# Designing a nanobody against phosphoribosylglycinamide formyltransferase

The target is phosphoribosylglycinamide formyltransferase from an unclassified Helicobacter.

Target sequence: MKIINLAILFSGNGGNLENIYKKLNSKEFGDIKINFPIAISSKYGAFGITRCSNIGLNCKILDYKENKINYDEKLINILKSYNIDLVILAGFMRILGDSFCSRFKALNIHPSILPLFKGANAIKESYESYMKIAGVSVHYVSNELDSGELIMQDIIYKIDGESLESFEDRIHALEYEIYPKAILKALNCKI

Starting nanobody, numbered sequentially along the chain: QVQLQESGGGLEQAGDSLRLSCAASGLTSSRYELGWFRQAPGKEREFVAYIDLSIGSPYYTNSVKGRFTISRDNAKNTVYLQMNSLKPEDTAVYYCARGRDNDSADLEESVRYWGQGTQVTVSS

The predicted pose of the binder on its target:
């Protein structure tokens, strides 16, 4: 049995953080067992910190505004002390530079069918587009925004007359379904 | 349009109980994030209780843990805040809040719809 250590980085509400933790933590998948020794918030007061406390996930705060100088180096040093095999971004609002990306593999989820609708407004842009489908993408992090090798994508069909709010709910539900599966795929788990 | 209507506020004695209700209309989904915030006179609005409908986990601010319970009735599209063992410090306007699941935003920033508020007053 091999122990695989994952870290979660977040900046906000942490819905994907809690979902991933509950579905994967201390569970066995083939010959591996997944643990989450640490989650790191880039922001004081992020509700994800409260989620971590509630679910028993060890959480540290490395506030970006207080640690702008050498942020990536400080982050690397924390993660090295926990022997992290894969880093999971769950609403993490900082771009990670070359030094981080050379040291750690990291995953990100984006609420569009990449390479379409990169950036912060992906859900709204997908909703307003003339396309008949929308979806989510999980990819390896690179030093370029919403770029890197794709691991998994999945789609929904758009519904005529659907509100933006209902559409956003369906996209987030798809994120909750796909992100744990994509993590397992990145770890080469046979499920 | 989504509209939120709070009810159940009033005047209570310390130690008593009160149940707030928030009925929603105009919703196209029952899976919105649900919460209660409150604002005491001269203070900033603060988080009270939140339920993540996708995961089903309830959350409470520390000062109300063990005393308040958030719950919902899916059939009526209504959320409740059961407030037991009331204290004078619970005196505030209570706001119902509905929001989207949004990983990167703060909880209050995720709120899309606010109710108009209901006054809860607890005398010592």
């Amino acid at each position: 049995m091999k122990i695989i250590n994952l870290a979660i980085l977040f900046s906000g509400n942490g819905g994907n953080l809690e979902n991933i933790y509950k579905k994967l933590n201390s569970k066995e998948f083939g010959d591996i067992k997944i643990n989450f020794p640490i989650a790191i918030s880039s922001k004081y007061g992020a509700f994800g910190i409260t989620r971590c406390s509630n679910i028993g996930l060890n959480c540290k705060i490395l506030d970006y505004k207080e640690n702008k100088i050498n942020y990536d180096e400080k982050l690397i040093n924390i993660l090295k002390s926990y022997n992290i095999d894969l880093v999971i971004l769950a609403g993490f609002m900082r771009i990670l530079g070359d030094s981080f990306c050379s040291r750690f593999k990291a995953l990100n989820i984006h609420p569009s069918i990449l390479p379409l609708f990169k950036g912060a407004n992906a859900i709204k842009e997908s909703y307003e587009s003339y396309m008949k489908i929308a979806g989510v993408s999980v990819h390896y992090v690179s030093n370029e925004l919403d770029s890197g090798e794709l691991i998994m994508q999945d789609i929904i069909y758009k519904i005529d007359g659907e509100s933006l709010e209902s559409f956003e709910d369906r996209i987030h539900a798809l994120e909750y379904e796909i992100y744990p599966k994509a993590i397992l795929k990145a770890l080469n788990c046979k499920i | 349009q989504v509209q939120l209507q709070e009810s159940g506020g009033g005047l209570e004695q310390a130690g008593d109980s009160l149940r707030l209700s928030c009925a929603a209309s105009g919703l196209t989904s029952s899976r919105y994030e649900l919460g209660w915030f409150r604002q005491a006179p001269g203070k900033e609005r603060e988080f009270v209780a939140y339920i993540d409908l996708s995961i089903g986990s309830p959350y409470y601010t520390n000062s109300v843990k063990g005393r308040f319970t958030i719950s919902r009735d899916n059939a009526k599209n209504t959320v409740y805040l059961q407030m037991n063992s009331l204290k004078p410090e619970d005196t505030a306007v209570y706001y119902c809040a509905r929001g989207r699941d949004n990983d990167s935003a703060d909880l209050e920033e995720s709120v899309r719809y606010w109710g108009q508020g209901t006054q809860v007053t607890v005398s010592s």

Every structure and binding outcome here is a computed prediction, with no measured affinity behind it.

## The target's acidic patch

Binder Ser29 hydrogen-bonds to target Asp169, and binder Tyr32 rests against target Glu165. What happens with Ser29→Val and Tyr32→Ser in CDR1?

Prediction: This is a much poorer predicted binder than the start, with no reliable binding pose. Valine lacks serine's hydroxyl and serine lacks tyrosine's broad ring, so either mutation could be responsible.

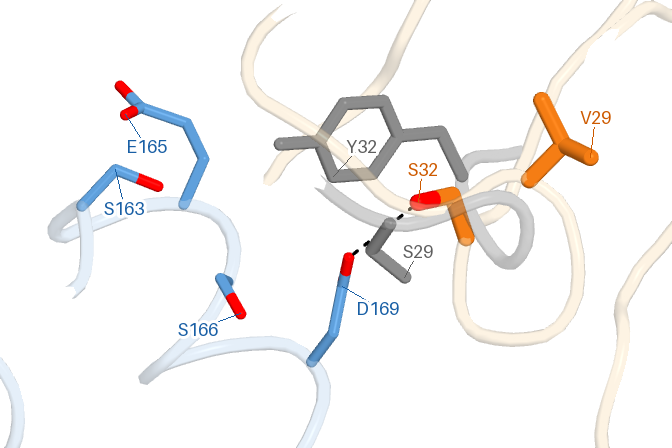
Ser29→Val and Tyr32→Ser near target Glu165 and Asp169, with old side chains gray, new ones orange and target residues blue. Each close-up shows one of several predicted models, with close polar atoms joined by dashes; only those that persist from model to model count as bonds in the text.

In CDR3, binder Arg112 forms salt bridges with target Glu165 and Glu168. What does Arg112→Asp do?

Prediction: Predicted affinity decreases sharply, and the starting design stays. The new pose is uncertain, but a negative side chain would probably be repelled by both glutamates.

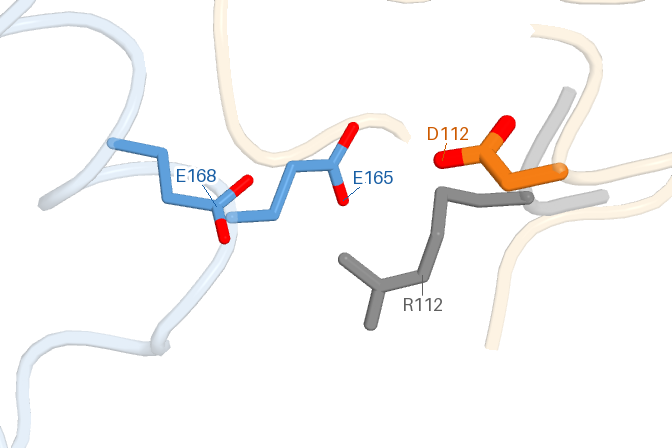
Arg112→Asp beside target Glu165 and Glu168.

## CDR2 and the CDR3 tip

Binder Leu53 has no consistent target contact, while Ile55 lies against target Glu18, Asn19, Lys22 and Tyr176. How do Leu53→Val and Ile55→Leu in CDR2 fare?

Prediction: They give a predicted gain, and both carry forward in the best design so far. Val53 has no consistent contact either, and Leu55 keeps the old partners except target Lys22. Leucine's shape may fit better, but the contacts do not explain the gain, and neither mutation is tested alone.

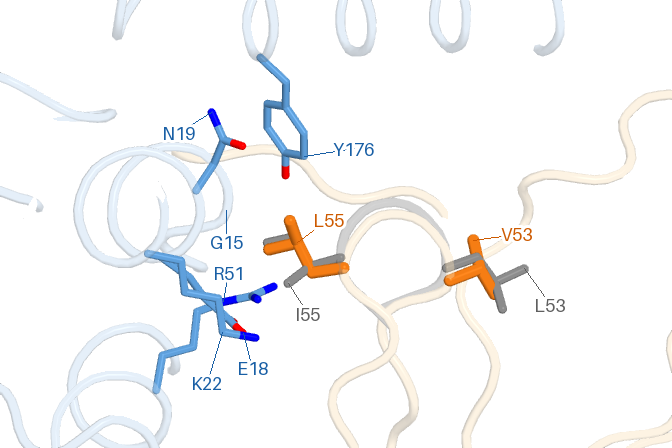
Leu53→Val and Ile55→Leu with target Glu18, Asn19, Lys22 and Tyr176.

Binder Ser104, in CDR3, sits against target Met93. What follows when Ser104→Ala removes its hydroxyl?

Prediction: The result is a poorer predicted binder than the best design so far. Ala104 only grazes target Gly12 and Asn13. Binder Ala105 gains a backbone hydrogen bond with target Phe47, but the binder's own Phe47 loses contact with that ring. Hydrogen bonds from binder Asp101 to target Tyr176 and from binder Asp103 to target Asn13 also disappear, suggesting that serine helps position the loop.

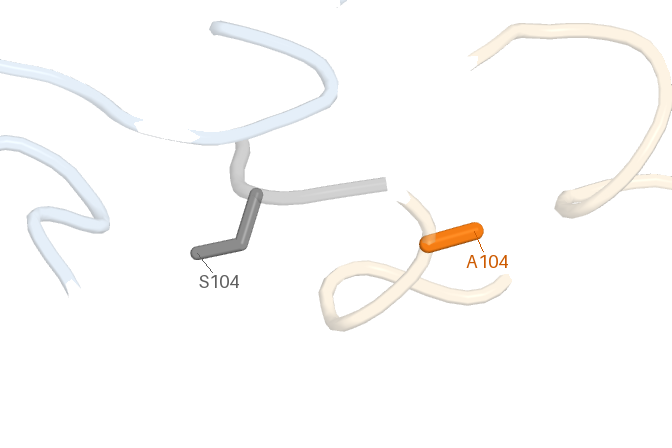
Ser104→Ala, with the old binder laid onto the new pose.

Binder Ala105 shares a backbone hydrogen bond with target Asn13. What is the effect of Ala105→Leu?

Prediction: A large predicted loss follows, and the binder cannot be placed with confidence. Leucine has the same backbone groups, so its bulk is the likely problem.

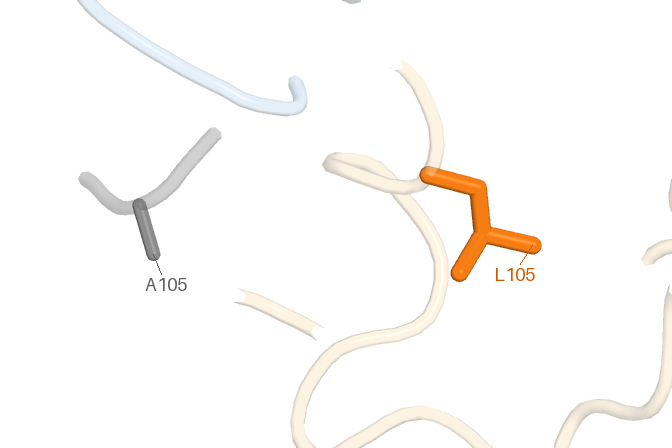
Ala105→Leu, laid onto the earlier design's pose.

With binder Ser104 touching target Met93 and binder Ala105 bonded to target Asn13, what do Ser104→Ala and Ala105→Leu do together?

Prediction: Predicted affinity falls far below that of the best design so far. No dependable pose emerges, and neither mutation appears to compensate for the other.

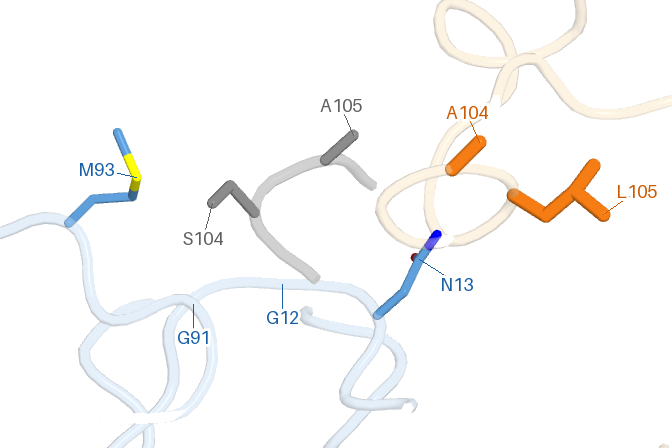
Ser104→Ala and Ala105→Leu on the earlier pose, near target Gly12, Asn13, Gly91 and Met93.

In the best design so far, Ser104 touches target Met93, while Arg112 has no stable partner. What comes of Ser104→His with Arg112→Tyr?

Prediction: The pair makes a far poorer predicted binder. His104 lies against target Gly91 and Met93, Tyr112 brushes target Leu164 and Glu165, and binder Ser110 gains a hydrogen bond to target Asn13. These contacts do not explain the loss, though histidine's size or the missing positive charge could contribute.

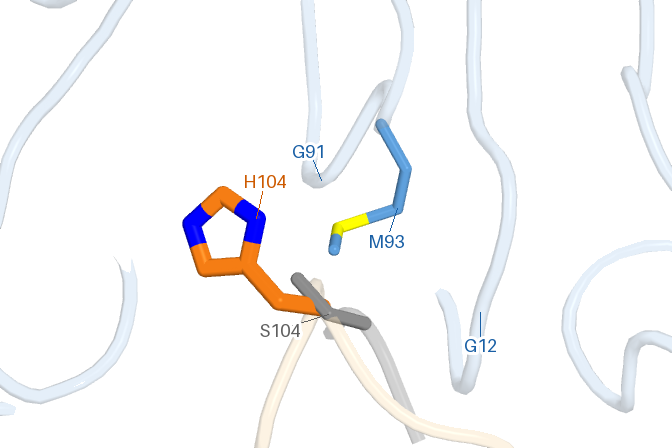
Ser104→His beside target Gly12, Gly91 and Met93.

Binder Ser29 bonds to target Asp169, and binder Ser104 meets target Met93. What if Ser29→Val accompanies Ser104→Ala?

Prediction: The predicted loss is large, and the pose is unresolved. Ser104→Ala alone costs less, so Val29 seems to add harm, plausibly by removing the hydrogen bond.

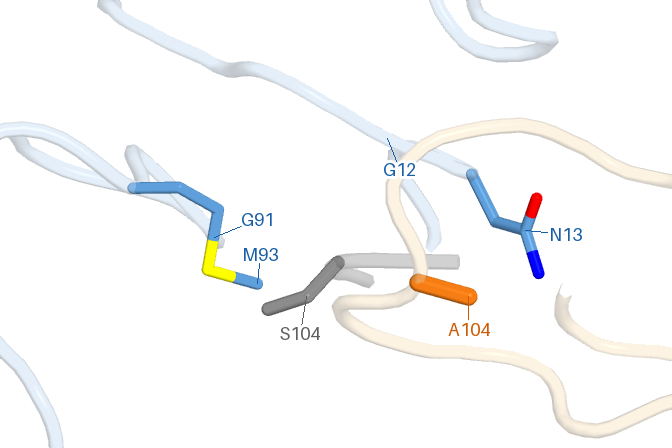
Ser104→Ala with target Gly12, Asn13, Gly91 and Met93.

Binder Ser57 hydrogen-bonds to target Glu18 and Lys22. Binder Tyr59 also bonds to that glutamate and covers target Phe47, Thr50, Arg51 and Asn54. How do Ser57→Pro and Tyr59→Met compare?

Prediction: Predicted affinity decreases steeply, leaving the best design so far unchanged. There is no trustworthy pose to inspect, but two hydroxyls and a ring are gone, and proline may also distort the backbone.

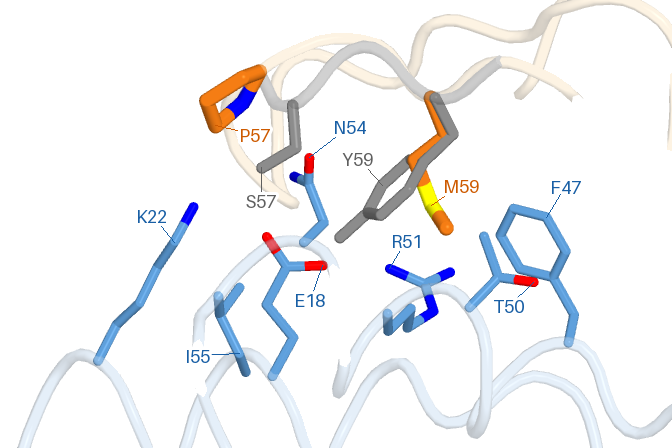
Ser57→Pro and Tyr59→Met on the earlier pose, near target Glu18, Lys22, Phe47 and Arg51.

## Position 100 and the surrounding loops

Binder Arg100 makes salt bridges with target Glu168 and Asp169. What does Arg100→Lys change?

Prediction: This is a better predicted binder and becomes the best design so far. Lys100 keeps the bridge to target Asp169 and leans on target Glu165. That glutamate also gains a hydrogen bond from binder Thr28 and contact with binder Ser29, while the Thr28 backbone bonds to target Ser163. A smaller positive side chain may let CDR1 settle against the acidic patch.

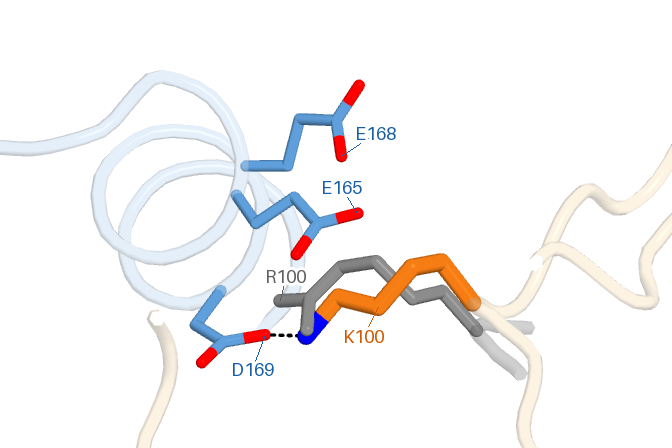
Arg100→Lys among target Glu165, Glu168 and Asp169.

With Lys100 in place, binder Ser104 and Ala105 still contact target Met93 and Asn13, respectively. How do Ser104→Ala and Ala105→Leu behave here?

Prediction: Again there is a large predicted loss and no reliable pose. The change at position 100 apparently does nothing to relax the demands on the loop tip.

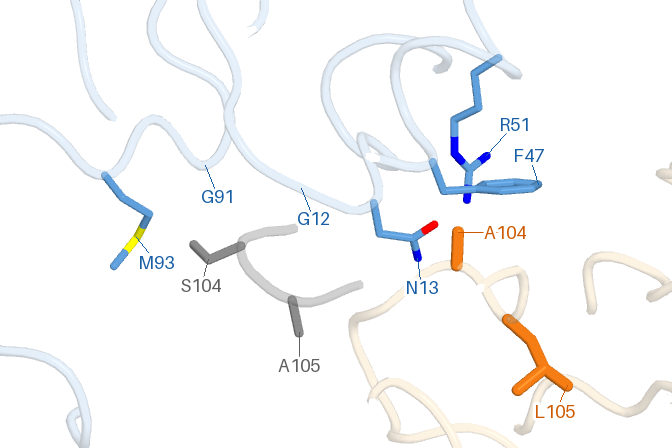
Ser104→Ala and Ala105→Leu on the earlier pose, with target Asn13, Phe47, Arg51 and Met93.

Binder Arg31 touches target Asp169, while binder Tyr50 rests on target Phe47 and hydrogen-bonds to target Arg51. Where do Arg31→Gly and Tyr50→Gly lead?

Prediction: They yield a much poorer predicted binder whose placement is uncertain. Glycine removes both side chains and may loosen the backbone, although each mutation's share is unknown.

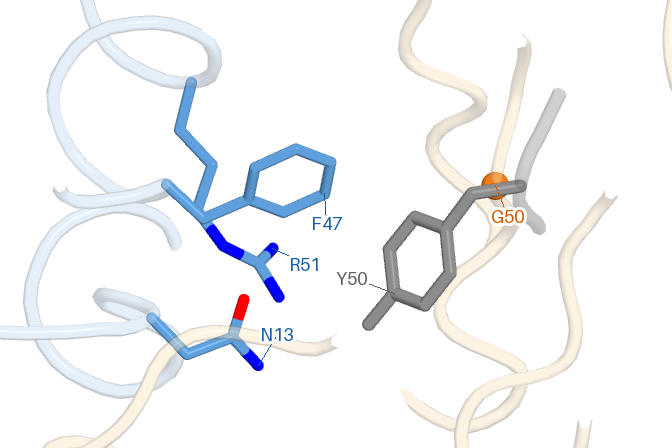
Tyr50→Gly near target Asn13, Phe47 and Arg51.

Binder Pro58 only skims target Asn54, and binder Lys100 contacts target Glu165 and Asp169. What results from Pro58→Ile with Lys100→Arg?

Prediction: Predicted affinity increases, and both mutations enter the best design so far. Ile58 likewise skims target Asn54, and Arg100 again bridges target Glu168 and Asp169. Binder Thr28 now bonds to target Ser163 through its side chain instead of its backbone, and binder Ser29 leaves target Glu165.

Only Ile58 distinguishes this design from the earlier one with Val53, Leu55 and Arg100, so it probably supplies the gain. Its faint contact does not explain why, though replacing proline might ease the CDR2 backbone.

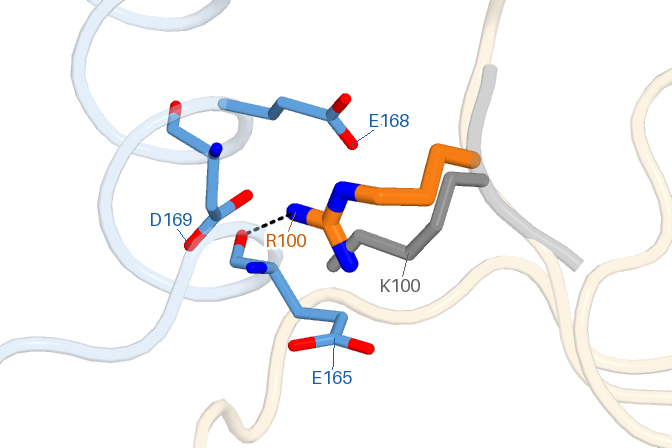
Lys100→Arg among target Glu165, Glu168 and Asp169.

Binder Asp103 hydrogen-bonds with target Gly12, Asn13, Gly15 and Asn16, and binder Arg112 now bridges target Glu165 and Glu168. What happens with Asp103→Leu and Arg112→His?

Prediction: Against the best design so far, the predicted loss is large. Leu103 lies against target Gly91 and Met93, and His112 has no lasting contact. Binder Arg98 gains a salt bridge to target Glu165 and binder Leu55 a backbone hydrogen bond to target Lys22, but binder Arg31, Tyr32 and Ser104 lose packing contacts. Either mutation may matter: leucine cannot reproduce aspartate's side-chain hydrogen bonds, and histidine is mostly uncharged.

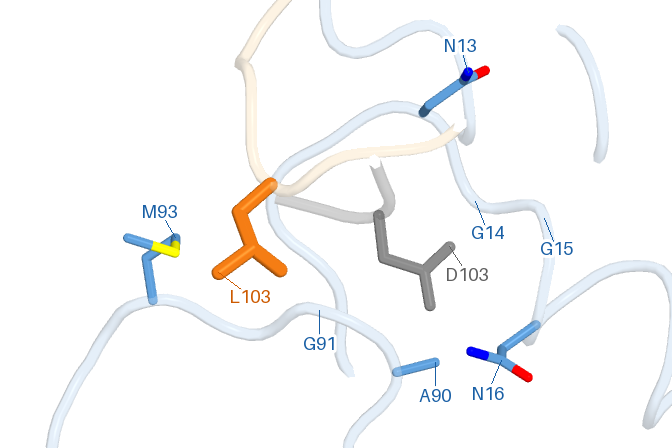
Asp103→Leu with target Asn13, Gly15, Asn16, Gly91 and Met93.

Binder Thr28 hydrogen-bonds to target Ser163, and binder Leu55 nestles against target Glu18, Asn19 and Tyr176. How do Thr28→His and Leu55→Pro fare?

Prediction: Predicted affinity decreases greatly, with no convincing pose, and neither mutation is kept. Histidine may fit poorly where threonine bonded, or proline may sacrifice packing and bend CDR2.

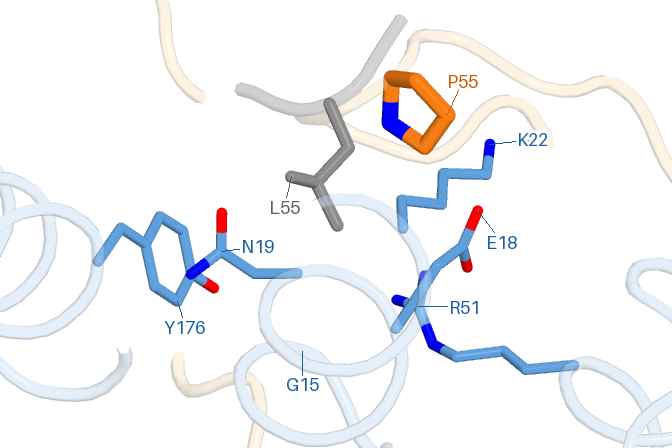
Leu55→Pro near target Glu18, Asn19, Lys22 and Tyr176.

## The whole interface

The best design overall carries Leu53→Val, Ile55→Leu and Pro58→Ile. It is a far better predicted binder than the start, with a confidently modelled interface.

Final sequence: QVQLQESGGGLEQAGDSLRLSCAASGLTSSRYELGWFRQAPGKEREFVAYIDVSLGSIYYTNSVKGRFTISRDNAKNTVYLQMNSLKPEDTAVYYCARGRDNDSADLEESVRYWGQGTQVTVSS

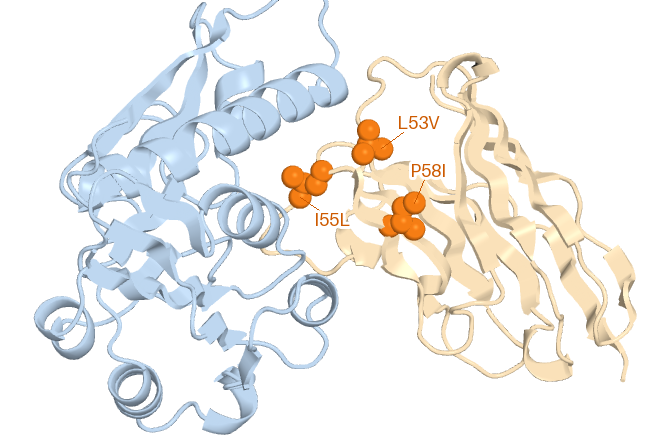
The final complex, with the target pale blue, the binder pale orange and side chains that differ from the start as orange spheres.

The predictions favor positive side chains facing target Glu165, Glu168 and Asp169: arginine at binder position 112, and arginine or lysine at 100. Binder Thr28 and Ser29 add hydrogen bonds nearby. At the CDR3 tip, the favored arrangement has Asp103 bonded into the target's Gly12 to Asn16 stretch, followed by small, polar Ser104 and compact Ala105.

In CDR2, the better designs retain aromatic Tyr50 and Tyr59 against target Phe47 and Arg51, a hydroxyl at binder position 57 and an aliphatic side chain at 55, although this evidence comes from paired mutations. Binder positions 53 and 58, with little target contact, appear to leave room for change.

The predictions argue against a negative charge at binder position 112, bulk at 105 and replacing Ser104. Less directly, they also discourage exchanging contact-making side chains for glycine or proline.